# Fitting an antibody Fv to the ribosomal silencing factor RsfS

The site considered here on the ribosomal silencing factor RsfS, from Desulfovibrionales, mixes hydrophobic side chains with acidic ones across strands, loops and a helix. A binder has to cover the greasy surface without stripping water from polar groups that then find no partner.

Target sequence: MKTKEKKFKQIDTKDKVQLVAEWLDEKQASDVSAVDVQGICPIAEVVMVAGAKGVRHAQALADFVLEQLSKENIEYLGMEGYKTGDWILLDLNDIIVHIFQEDNRGFYNVEGLWSEGTRMDLNLKPQD

Starting antibody Fv: VH: EVQLVESGAEVKKPGSSVKVSCKASGGGDGFNYISWVRQAPGQGLEWMGIITLTNGNARYAQKFQGRVTITADESTSTAYMELSSLRSEDTAVYYCARLVFSGFSLFLAYWGQGTTVTVSS VL: QSALTQPASVSGSLGQSVTISCTGTSSDIGKSFAVSWYQQHPGKAPNLMIYDTNRASGVSNRFSGSKSGNTASLTISGLQAEDEADYYCSSYDSNKDEVFGGGTKLTVL

Co-folded model of the target and the binder:
């Protein structure tokens, strides 16, 4: 089935990162972070990471982000891992969003990510 | 399980074109970056380009710019690589491979079986 | 114009260890120098062995990857006859194009 081409909202990557972070935080994602990977990642400018409490929570986070992307007319290229919910990847072209279980092995790799990229400041409310 | 199946071997004359297909199956919701890599007899691996199946955007190695066209048919999960103005030096095995992203690593996790293209008069 | 340099060949005896190096040129191949390693037996497609410093699924723990500065290394311990193959490193250049090293033929003596 061919998809109809759409005009997408023009938005700076940094502003898009902030929106996505706010959406993830609104739905109770844990440890939301973003890393500037320009110069080290050939397909993305920013990698974002968010933790989920379980499979259904990870799926709900992904659903909400996709709903908001559609509402804001922001480009979305695809998603992987939704059915299992262990590690969901959302491809927003310039931003790759990882949503995974807090105990997932990929989640432990996030510390290596921060040591190699530049952590971005996010304007989020403190979590309890 | 992810599988990449390429079209059959081809024998071509100099100056003609060849189009190789690569059908992807498995892999769930479709992480859709397909790279093309060739290998001339007795030589190393040489990257030709990449396509994003979901939007059809392709990018080419500078050496092949102007001679290679990579396209996709999302409905069949099939990528195509067409190389024009063939010369004997284009005799090679042409591989497609699925690019996977994990953490900060990008790698070709799944490879097609290869398509042998022979260019001779 | 590969930005990755590998030795053309290395050899080792059964049961020993060998290390294959992959050296990138300067700053544009990445601050992290994330390198992947592929094994290729004659007549077969390449097979992913290592991505960055992690083993691919199903790969023996005799294979390990490491990196330091602009050099990545593939070490194969406990060499077996089946390890005789060509080995390629791969990474990305400053144009974000994928590049392969020239390949290293491993001979098991």
């Amino acid at each position: 089935m061919k998809t109809k081409e759409k005009k997408f909202k023009q938005i700076d990557t940094k502003d898009k990162v902030q929106l996505v972070a706010e959406w993830l935080d609104e739905k109770q994602a844990s440890d939301v972070s973003a890393v500037d990977v320009q110069g080290i990642c050939p397909i993305a400018e920013v990698v974002m990471v968010a933790g989920a409490k379980g499979v259904r929570h990870a799926q709900a986070l992904a659903d909400f982000v996709l709903e908001q992307l559609s509402k804001e007319n922001i480009e979305y290229l695809g998603m992987e891992g939704y059915k299992t919910g262990d590690w969901i990847l959302l491809d927003l072209n310039d931003i790759i969003v990882h949503i995974f279980q807090e105990d997932n092995r990929g989640f432990y790799n996030v510390e290596g990510l921060w040591s190699e990229g530049t952590r971005m400041d996010l304007n989020l409310k403190p979590q309890d | 399980e992810v599988q990449l199946v390429e079209s059959g071997a081809e024998v071509k004359k100099p100056g003609s074109s060849v189009k190789v297909s690569c059908k992807a199956s498995g892999g769930g919701d479709g992480f859709n970056y397909i790279s093309w890599v060739r290998q001339a007899p007795g030589q190393g691996l040489e990257w030709m380009g990449i396509i994003t199946l979901t939007n059809g955007n392709a990018r080419y190695a500078q050496k092949f710019q102007g001679r290679v066209t990579i396209t996709a048919d999302e409905s069949t999960s099939t990528a195509y690589m067409e190389l024009s103005s063939l010369r004997s030096e284009d005799t090679a095995v042409y591989y497609c491979a699925r690019l996977v992203f994990s953490g900060f690593s990008l790698f070709l996790a799944y490879w097609g079986q290869g398509t042998t293209v022979t260019v001779s008069s | 114009q590969s930005a990755l340099t590998q030795p053309a060949s290395v050899s080792g005896s059964l049961g020993q260890s060998v290390t294959i190096s992959c050296t990138g040129t300067s700053s544009d191949i990445g601050k992290s120098f994330a390198v992947s390693w592929y094994q290729q037996h004659p007549g077969k497609a390449p097979n992913l062995m290592i991505y960055d410093t992690n083993r691919a699924s199903g790969v023996s723990n005799r294979f390990s990857g490491s990196k330091s500065g602009n050099t990545a290394s593939l070490t194969i311990s406990g060499l077996q006859a089946e390890d005789e193959a060509d080995y390629y490193c791969s990474s990305y250049d400053s144009n974000k194009d994928e590049v392969f090293g020239g390949g290293t033929k491993l001979t098991v003596l």

Binder residues are marked HC for the heavy chain or LC for the light chain, and unmarked residues belong to the target. Numbering is sequential along each chain and follows no antibody scheme. Each variant is compared with the template, the best design so far. However plausible they look, all structures and binding effects here are computed predictions, not measurements.

## The CDR1 loops

Under HC D29F, the interface with the target is predicted to become weaker. HC Asp29 only grazes Met79, Glu80, Tyr82 and Lys83. The variant cannot be placed reliably on the target, so the contacts do not explain the loss, and the starting design remains the template.

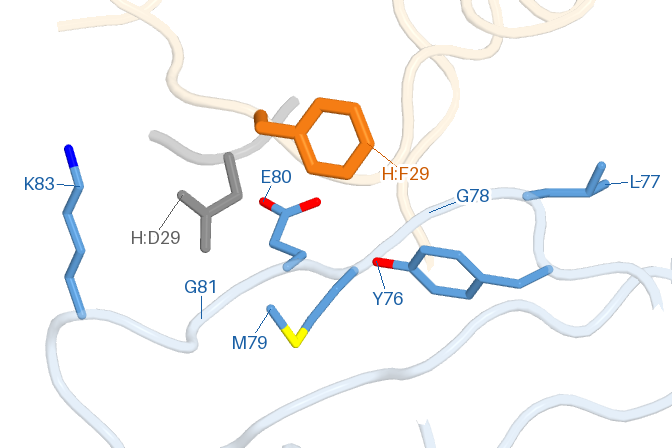
HC D29F is overlaid on the template's pose near target Met79, Glu80 and Lys83, with the old side chain gray, the new one orange and target residues blue. Dashes in these pictures mark polar contacts in a single prediction; the discussion ignores those that don't recur across predictions.

The LC G30Y variant is expected to bind about as well as the template. Neither glycine nor tyrosine makes a lasting contact here, so the added ring apparently has nothing to engage. The mutation is not kept.

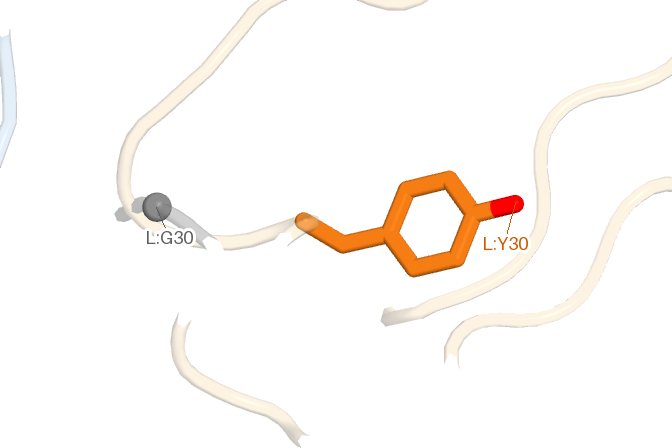
LC G30Y is shown with the old binder laid onto the new pose and no target residue close enough to draw.

When HC Y33G is introduced, the modelled complex is weaker. HC Tyr33 rests against Ile43 and hydrogen-bonds to Asp91, serving both a hydrophobic and an acidic neighbour. Glycine can do neither job, which may be why the variant has no dependable pose. The tyrosine stays.

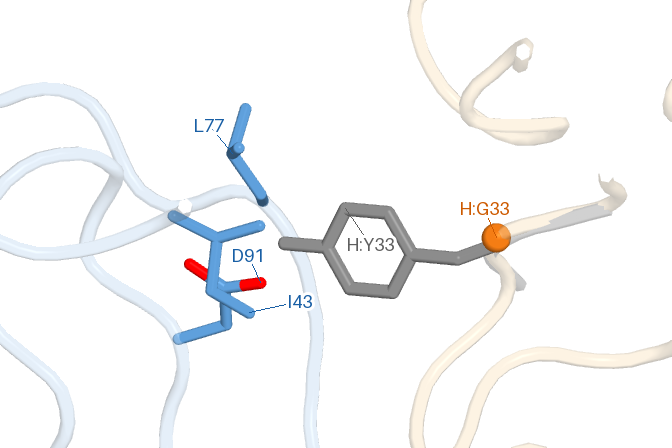
HC Y33G is overlaid on the template's pose beside target Ile43, Leu77 and Asp91.

## CDR-H3 and the neighbouring CDR-L1

The interface after HC S102L is predicted to be far more stable. Neither side chain holds a steady target contact in this comparison, but the binder shifts: HC Phe101 trades Ile43 for Ala44, and LC Phe33 reaches Gly39. Leucine may act through the shape or seating of the loop, although the contacts do not account for so large a gain. This variant becomes the template.

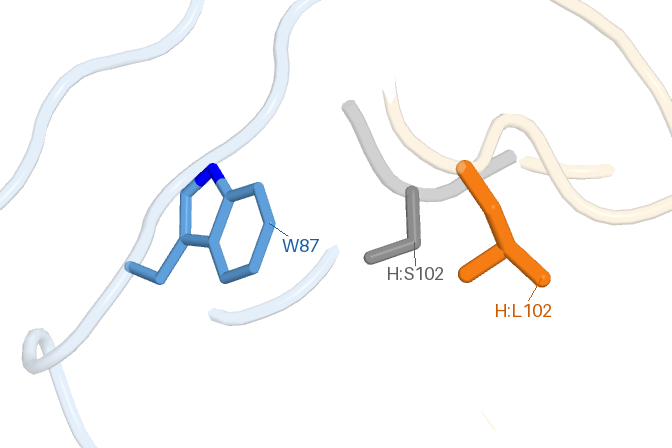
HC S102L is shown near target Trp87.

In this model, LC S32G appears to leave the binder better at binding the target. Serine only brushes Gly39 and Ile40, and glycine sits just as lightly by Ile40 and Glu116. Elsewhere, HC Phe101 returns from Ala44 to Ile43 and LC Lys31 meets Gly39, while HC Phe104 loses Leu113 and LC Phe33 loses Pro42. Removing the side chain perhaps lets the loop settle more comfortably. The template now carries both HC S102L and LC S32G.

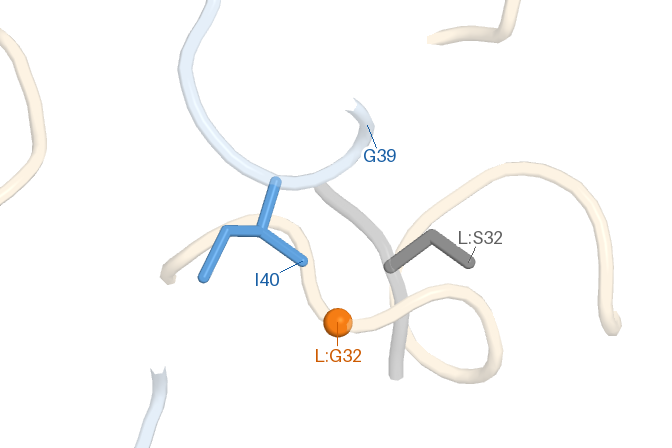
LC S32G is shown beside target Gly39 and Ile40.

## The strand bearing target Leu77 and Glu80

Under HC R98T, the interface is expected to weaken. HC Arg98 forms a salt bridge with Glu80, whereas the short, neutral threonine finds no stable partner. HC Phe101 also loses Ile43 and Val47, though HC Phe104 regains Leu113. The missing charge pair is the likeliest cause, and arginine is retained.

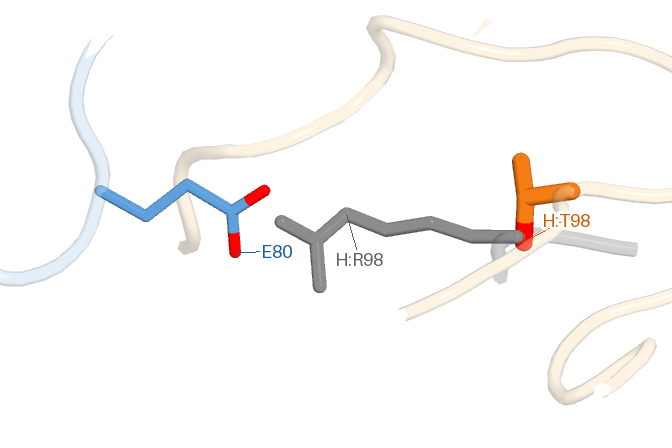
HC R98T is shown with target Glu80.

The HC T54L variant is predicted to bind less avidly than the template. HC Thr54 lies against Leu77 and hydrogen-bonds to its backbone. Leucine touches Tyr76 as well as Leu77 but cannot make that bond, and the hydrogen bonds from HC Asn32 to Asp91 and from the HC Gly103 backbone to His98 also disappear. Extra hydrophobic contact seems a poor exchange for these polar links, and the template is unchanged.

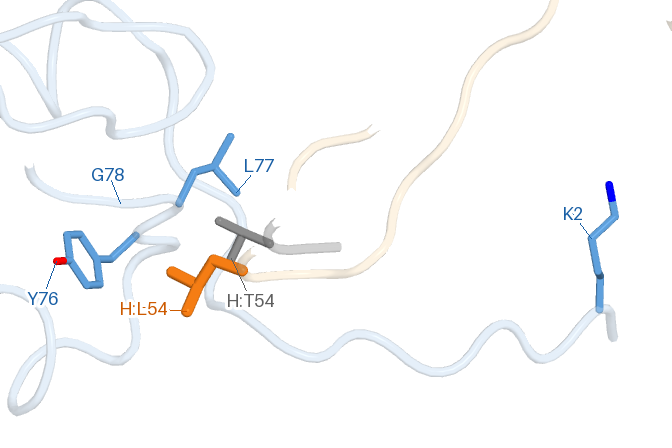
HC T54L is shown among target Lys2, Tyr76, Leu77 and Gly78.

## Aromatic rings around the target's Gly39 to Ile43 loop

When LC F33W is introduced, the computed complex is weaker. LC Phe33 covers Gly39, Ile40 and Cys41, and tryptophan extends that coverage to Pro42. Its neighbours rearrange, however: HC Phe101 moves from Ile43 to Ala44, HC Phe104 leaves Ile40 for Val35 and Val37, and LC Lys31 loses Gly39. The larger ring may disturb the surrounding fit more than it adds, and phenylalanine stays.

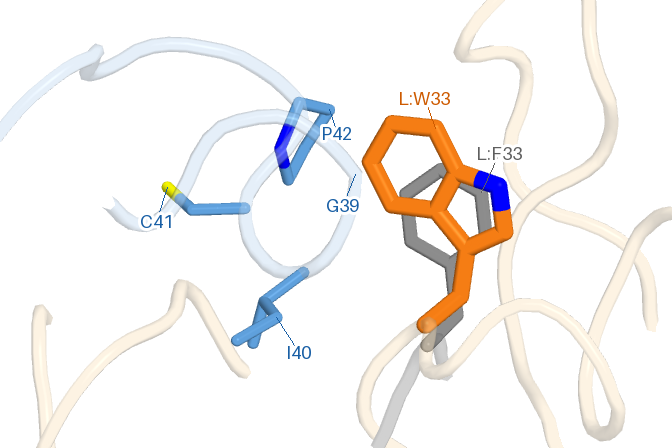
LC F33W is shown against target Gly39, Ile40, Cys41 and Pro42.

The modelled interface after HC F101Y is plausibly as stable as before. HC Phe101 nestles among Cys41, Ile43, Val47, Leu89 and Ile96. In a shifted pose, tyrosine keeps Leu89 and Ile96, gives up the others and hydrogen-bonds to the Ala44 backbone. The new bond may roughly offset the lost packing. The template keeps phenylalanine.

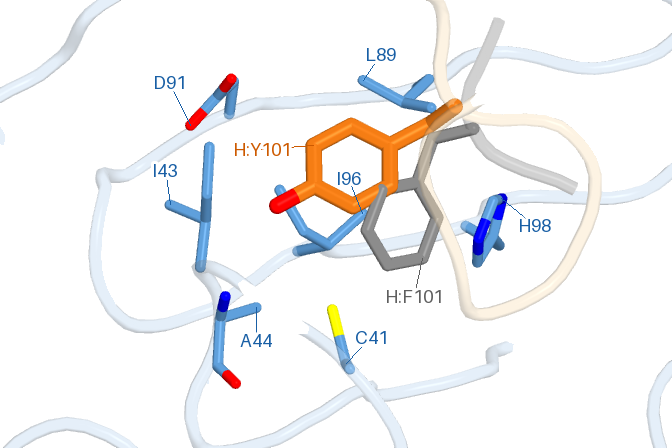
HC F101Y is shown with target residues including Cys41, Ile43, Ala44, Leu89 and Ile96.

In this model, HC F104Y appears to improve binding. Phenylalanine contacts Ile40 and Glu116, and tyrosine holds both while adding Gly112 and Leu113 on the helix. HC Phe101 gains His98, and LC Asp52 no longer sits close to the like-charged Glu116. No hydrogen bond is seen for the new hydroxyl, so the benefit probably comes from fuller packing and less repulsion. HC F104Y joins the template.

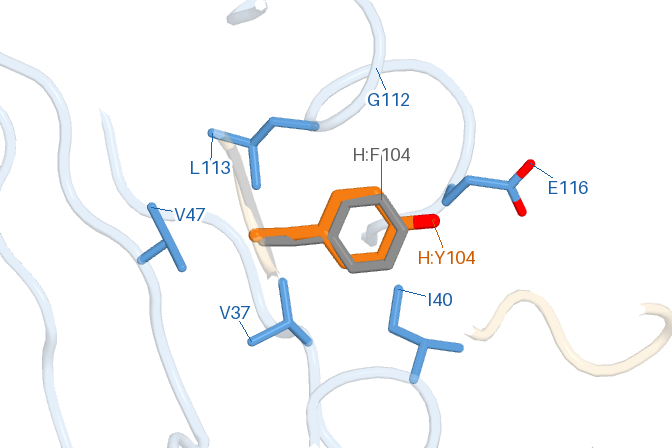
HC F104Y is shown with target Val37, Ile40, Val47, Gly112, Leu113 and Glu116.

## The flanks of the site

Under LC G32D, the interface is predicted to become weaker. Like glycine, aspartate only skims the target. HC Leu102 and HC Gly103 gain contacts with Tyr108 and LC Phe33 reaches Pro42, but HC Leu106 loses Pro42 and LC Lys31 loses Gly39. Since glycine outranks serine too, the position may need minimal bulk or backbone freedom, and nearby Glu116 could further disfavor an acid. Glycine is retained.

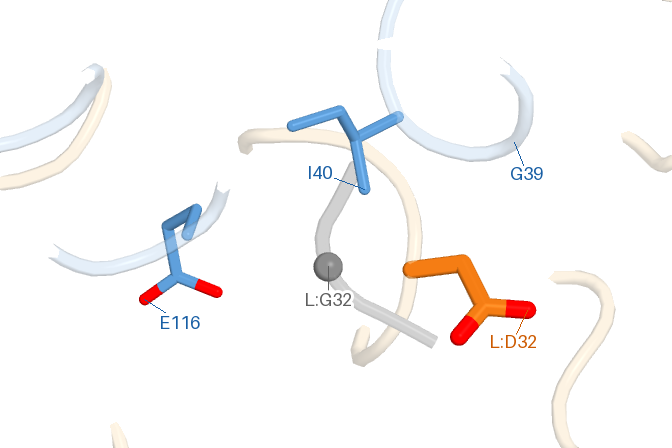
LC G32D is shown near target Gly39, Ile40 and Glu116.

The HC T54L variant, now built on the template containing HC Tyr104, is expected to bind less avidly than that template. Leucine still touches Leu77 but forfeits the backbone hydrogen bond, and HC Leu106 slips off Pro42. The same result in both backgrounds suggests that the threonine hydroxyl matters, and the mutation is again set aside.

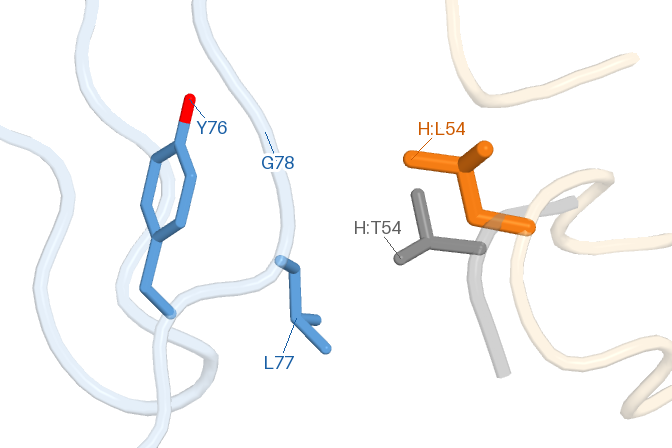
HC T54L is shown beside target Tyr76, Leu77 and Gly78.

## Target Pro42 and the adjoining hydrophobic patch

When LC K96Y is introduced, the predicted complex is far weaker. Both side chains lie against Pro42, so the local contact does not explain the drop. The losses appear elsewhere: HC Phe101 parts from His98, HC Tyr104 from Gly112, and LC Tyr51 from Asn109. A rigid ring in place of a flexible chain may unsettle the wider interface. Lysine stays.

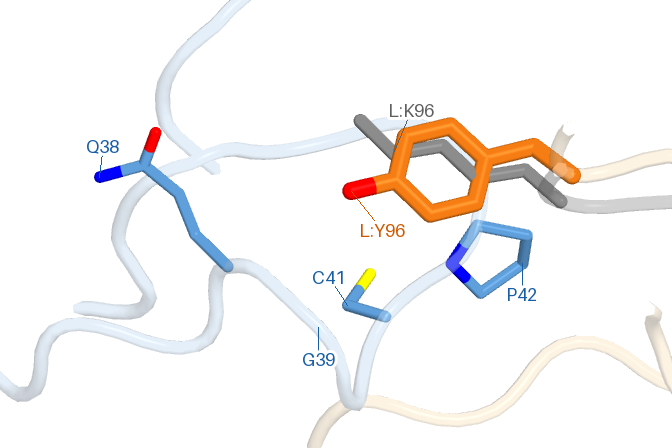
LC K96Y is shown with target Gln38, Gly39, Cys41 and Pro42.

The interface after LC A34P is expected to be much less stable. Alanine and proline each make only glancing contact with Ile40, yet HC Phe101 exchanges Ile43 and His98 for Ala44, and HC Leu106 loses Pro42. Proline restricts the backbone and lacks an amide hydrogen, so it may distort the light chain's support for CDR-H3. The template keeps alanine.

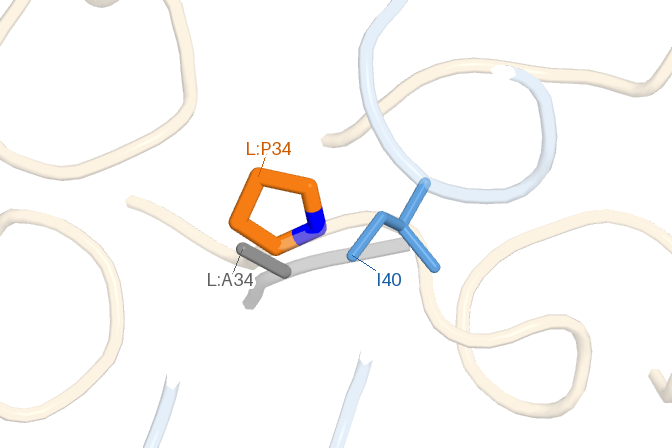
LC A34P is shown near target Ile40.

In this model, HC F101L appears to leave the binder worse at binding the target. Leucine retains Ile43, Leu89 and Ile96 but misses Cys41, Val47 and His98, which phenylalanine reaches. Given that tyrosine is tolerated, this patch seems to need the breadth of an aromatic ring as well as hydrophobicity. The mutation is dropped.

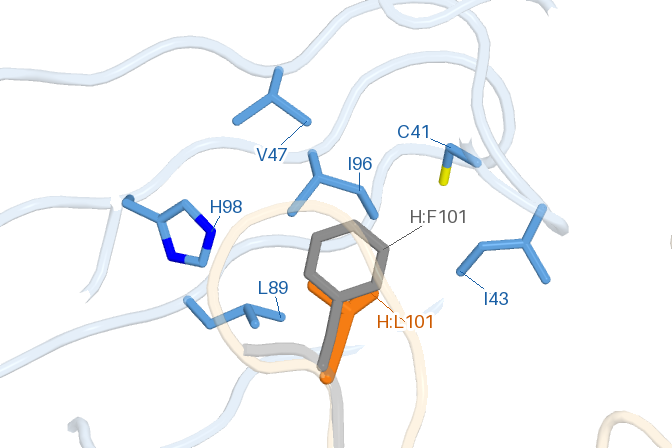
HC F101L is shown among target Cys41, Ile43, Val47, Leu89, Ile96 and His98.

Under LC Y92F, the interface is predicted to become far weaker. Either ring rests on Pro42, but HC Phe101 loses Val47 and His98, and HC Tyr104 loses Gly112. The tyrosine hydroxyl shows no bond to the target. It might help organize the binder's own loops, though the contacts leave the size of the loss unexplained. Tyrosine is retained.

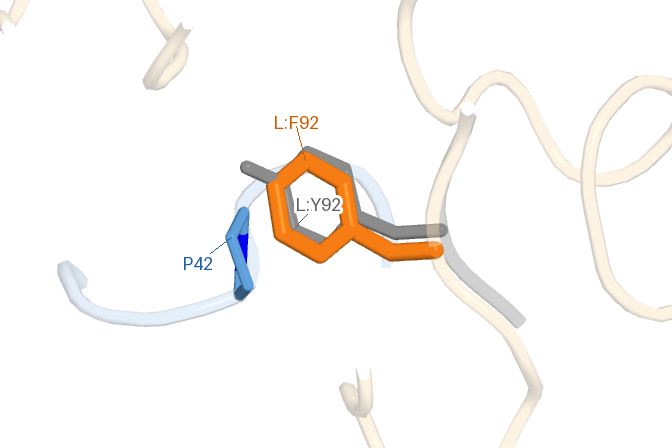
LC Y92F is shown against target Pro42.

## The whole interface

The best design carries HC S102L/F104Y and LC S32G. It has a confidently modelled interface and is predicted to bind far better than the starting Fv.

Its sequence: VH: EVQLVESGAEVKKPGSSVKVSCKASGGGDGFNYISWVRQAPGQGLEWMGIITLTNGNARYAQKFQGRVTITADESTSTAYMELSSLRSEDTAVYYCARLVFLGYSLFLAYWGQGTTVTVSS VL: QSALTQPASVSGSLGQSVTISCTGTSSDIGKGFAVSWYQQHPGKAPNLMIYDTNRASGVSNRFSGSKSGNTASLTISGLQAEDEADYYCSSYDSNKDEVFGGGTKLTVL

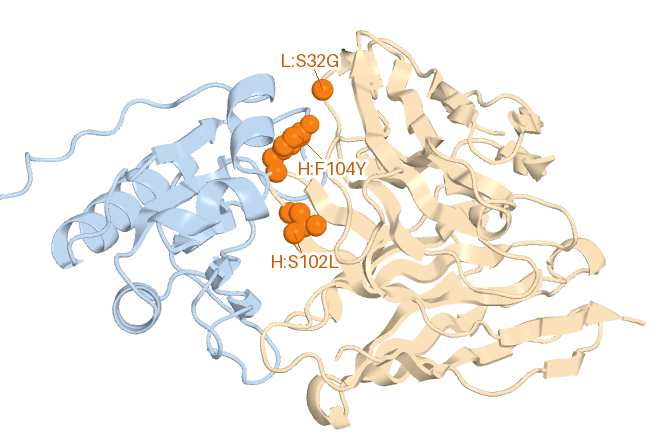
The whole complex is shown with the target pale blue, the binder pale orange and the side chains that differ from the start as orange spheres.

The predictions favor a hydrophobic centre supplied by CDR-H3. HC position 101 suits phenylalanine or tyrosine over Leu89 and Ile96, and HC position 104 suits a tyrosine spanning Ile40 and the helix. Leucine is strongly preferred to serine at HC position 102, where it touches Trp87 in the best design. Along the target's Gly39 to Ile43 loop, the favored light chain has LC Gly32, LC Phe33 and LC Ala34, with LC Tyr92 and LC Lys96 joining HC Leu106 around Pro42.

Around that centre, the predictions favor matched polar partners: HC Tyr33 for Asp91, HC Arg98 for Glu80 and HC Thr54 for the Leu77 backbone. They disfavor removing those groups, shrinking HC Phe101 to leucine or taking the hydroxyl from LC Tyr92. They also argue against new rings at HC position 29 or LC position 96, and against aspartate, tryptophan and proline at LC positions 32, 33 and 34, respectively. At this site, a mutation can keep all its own contacts and still lower predicted binding, so each one needs judging across the whole interface.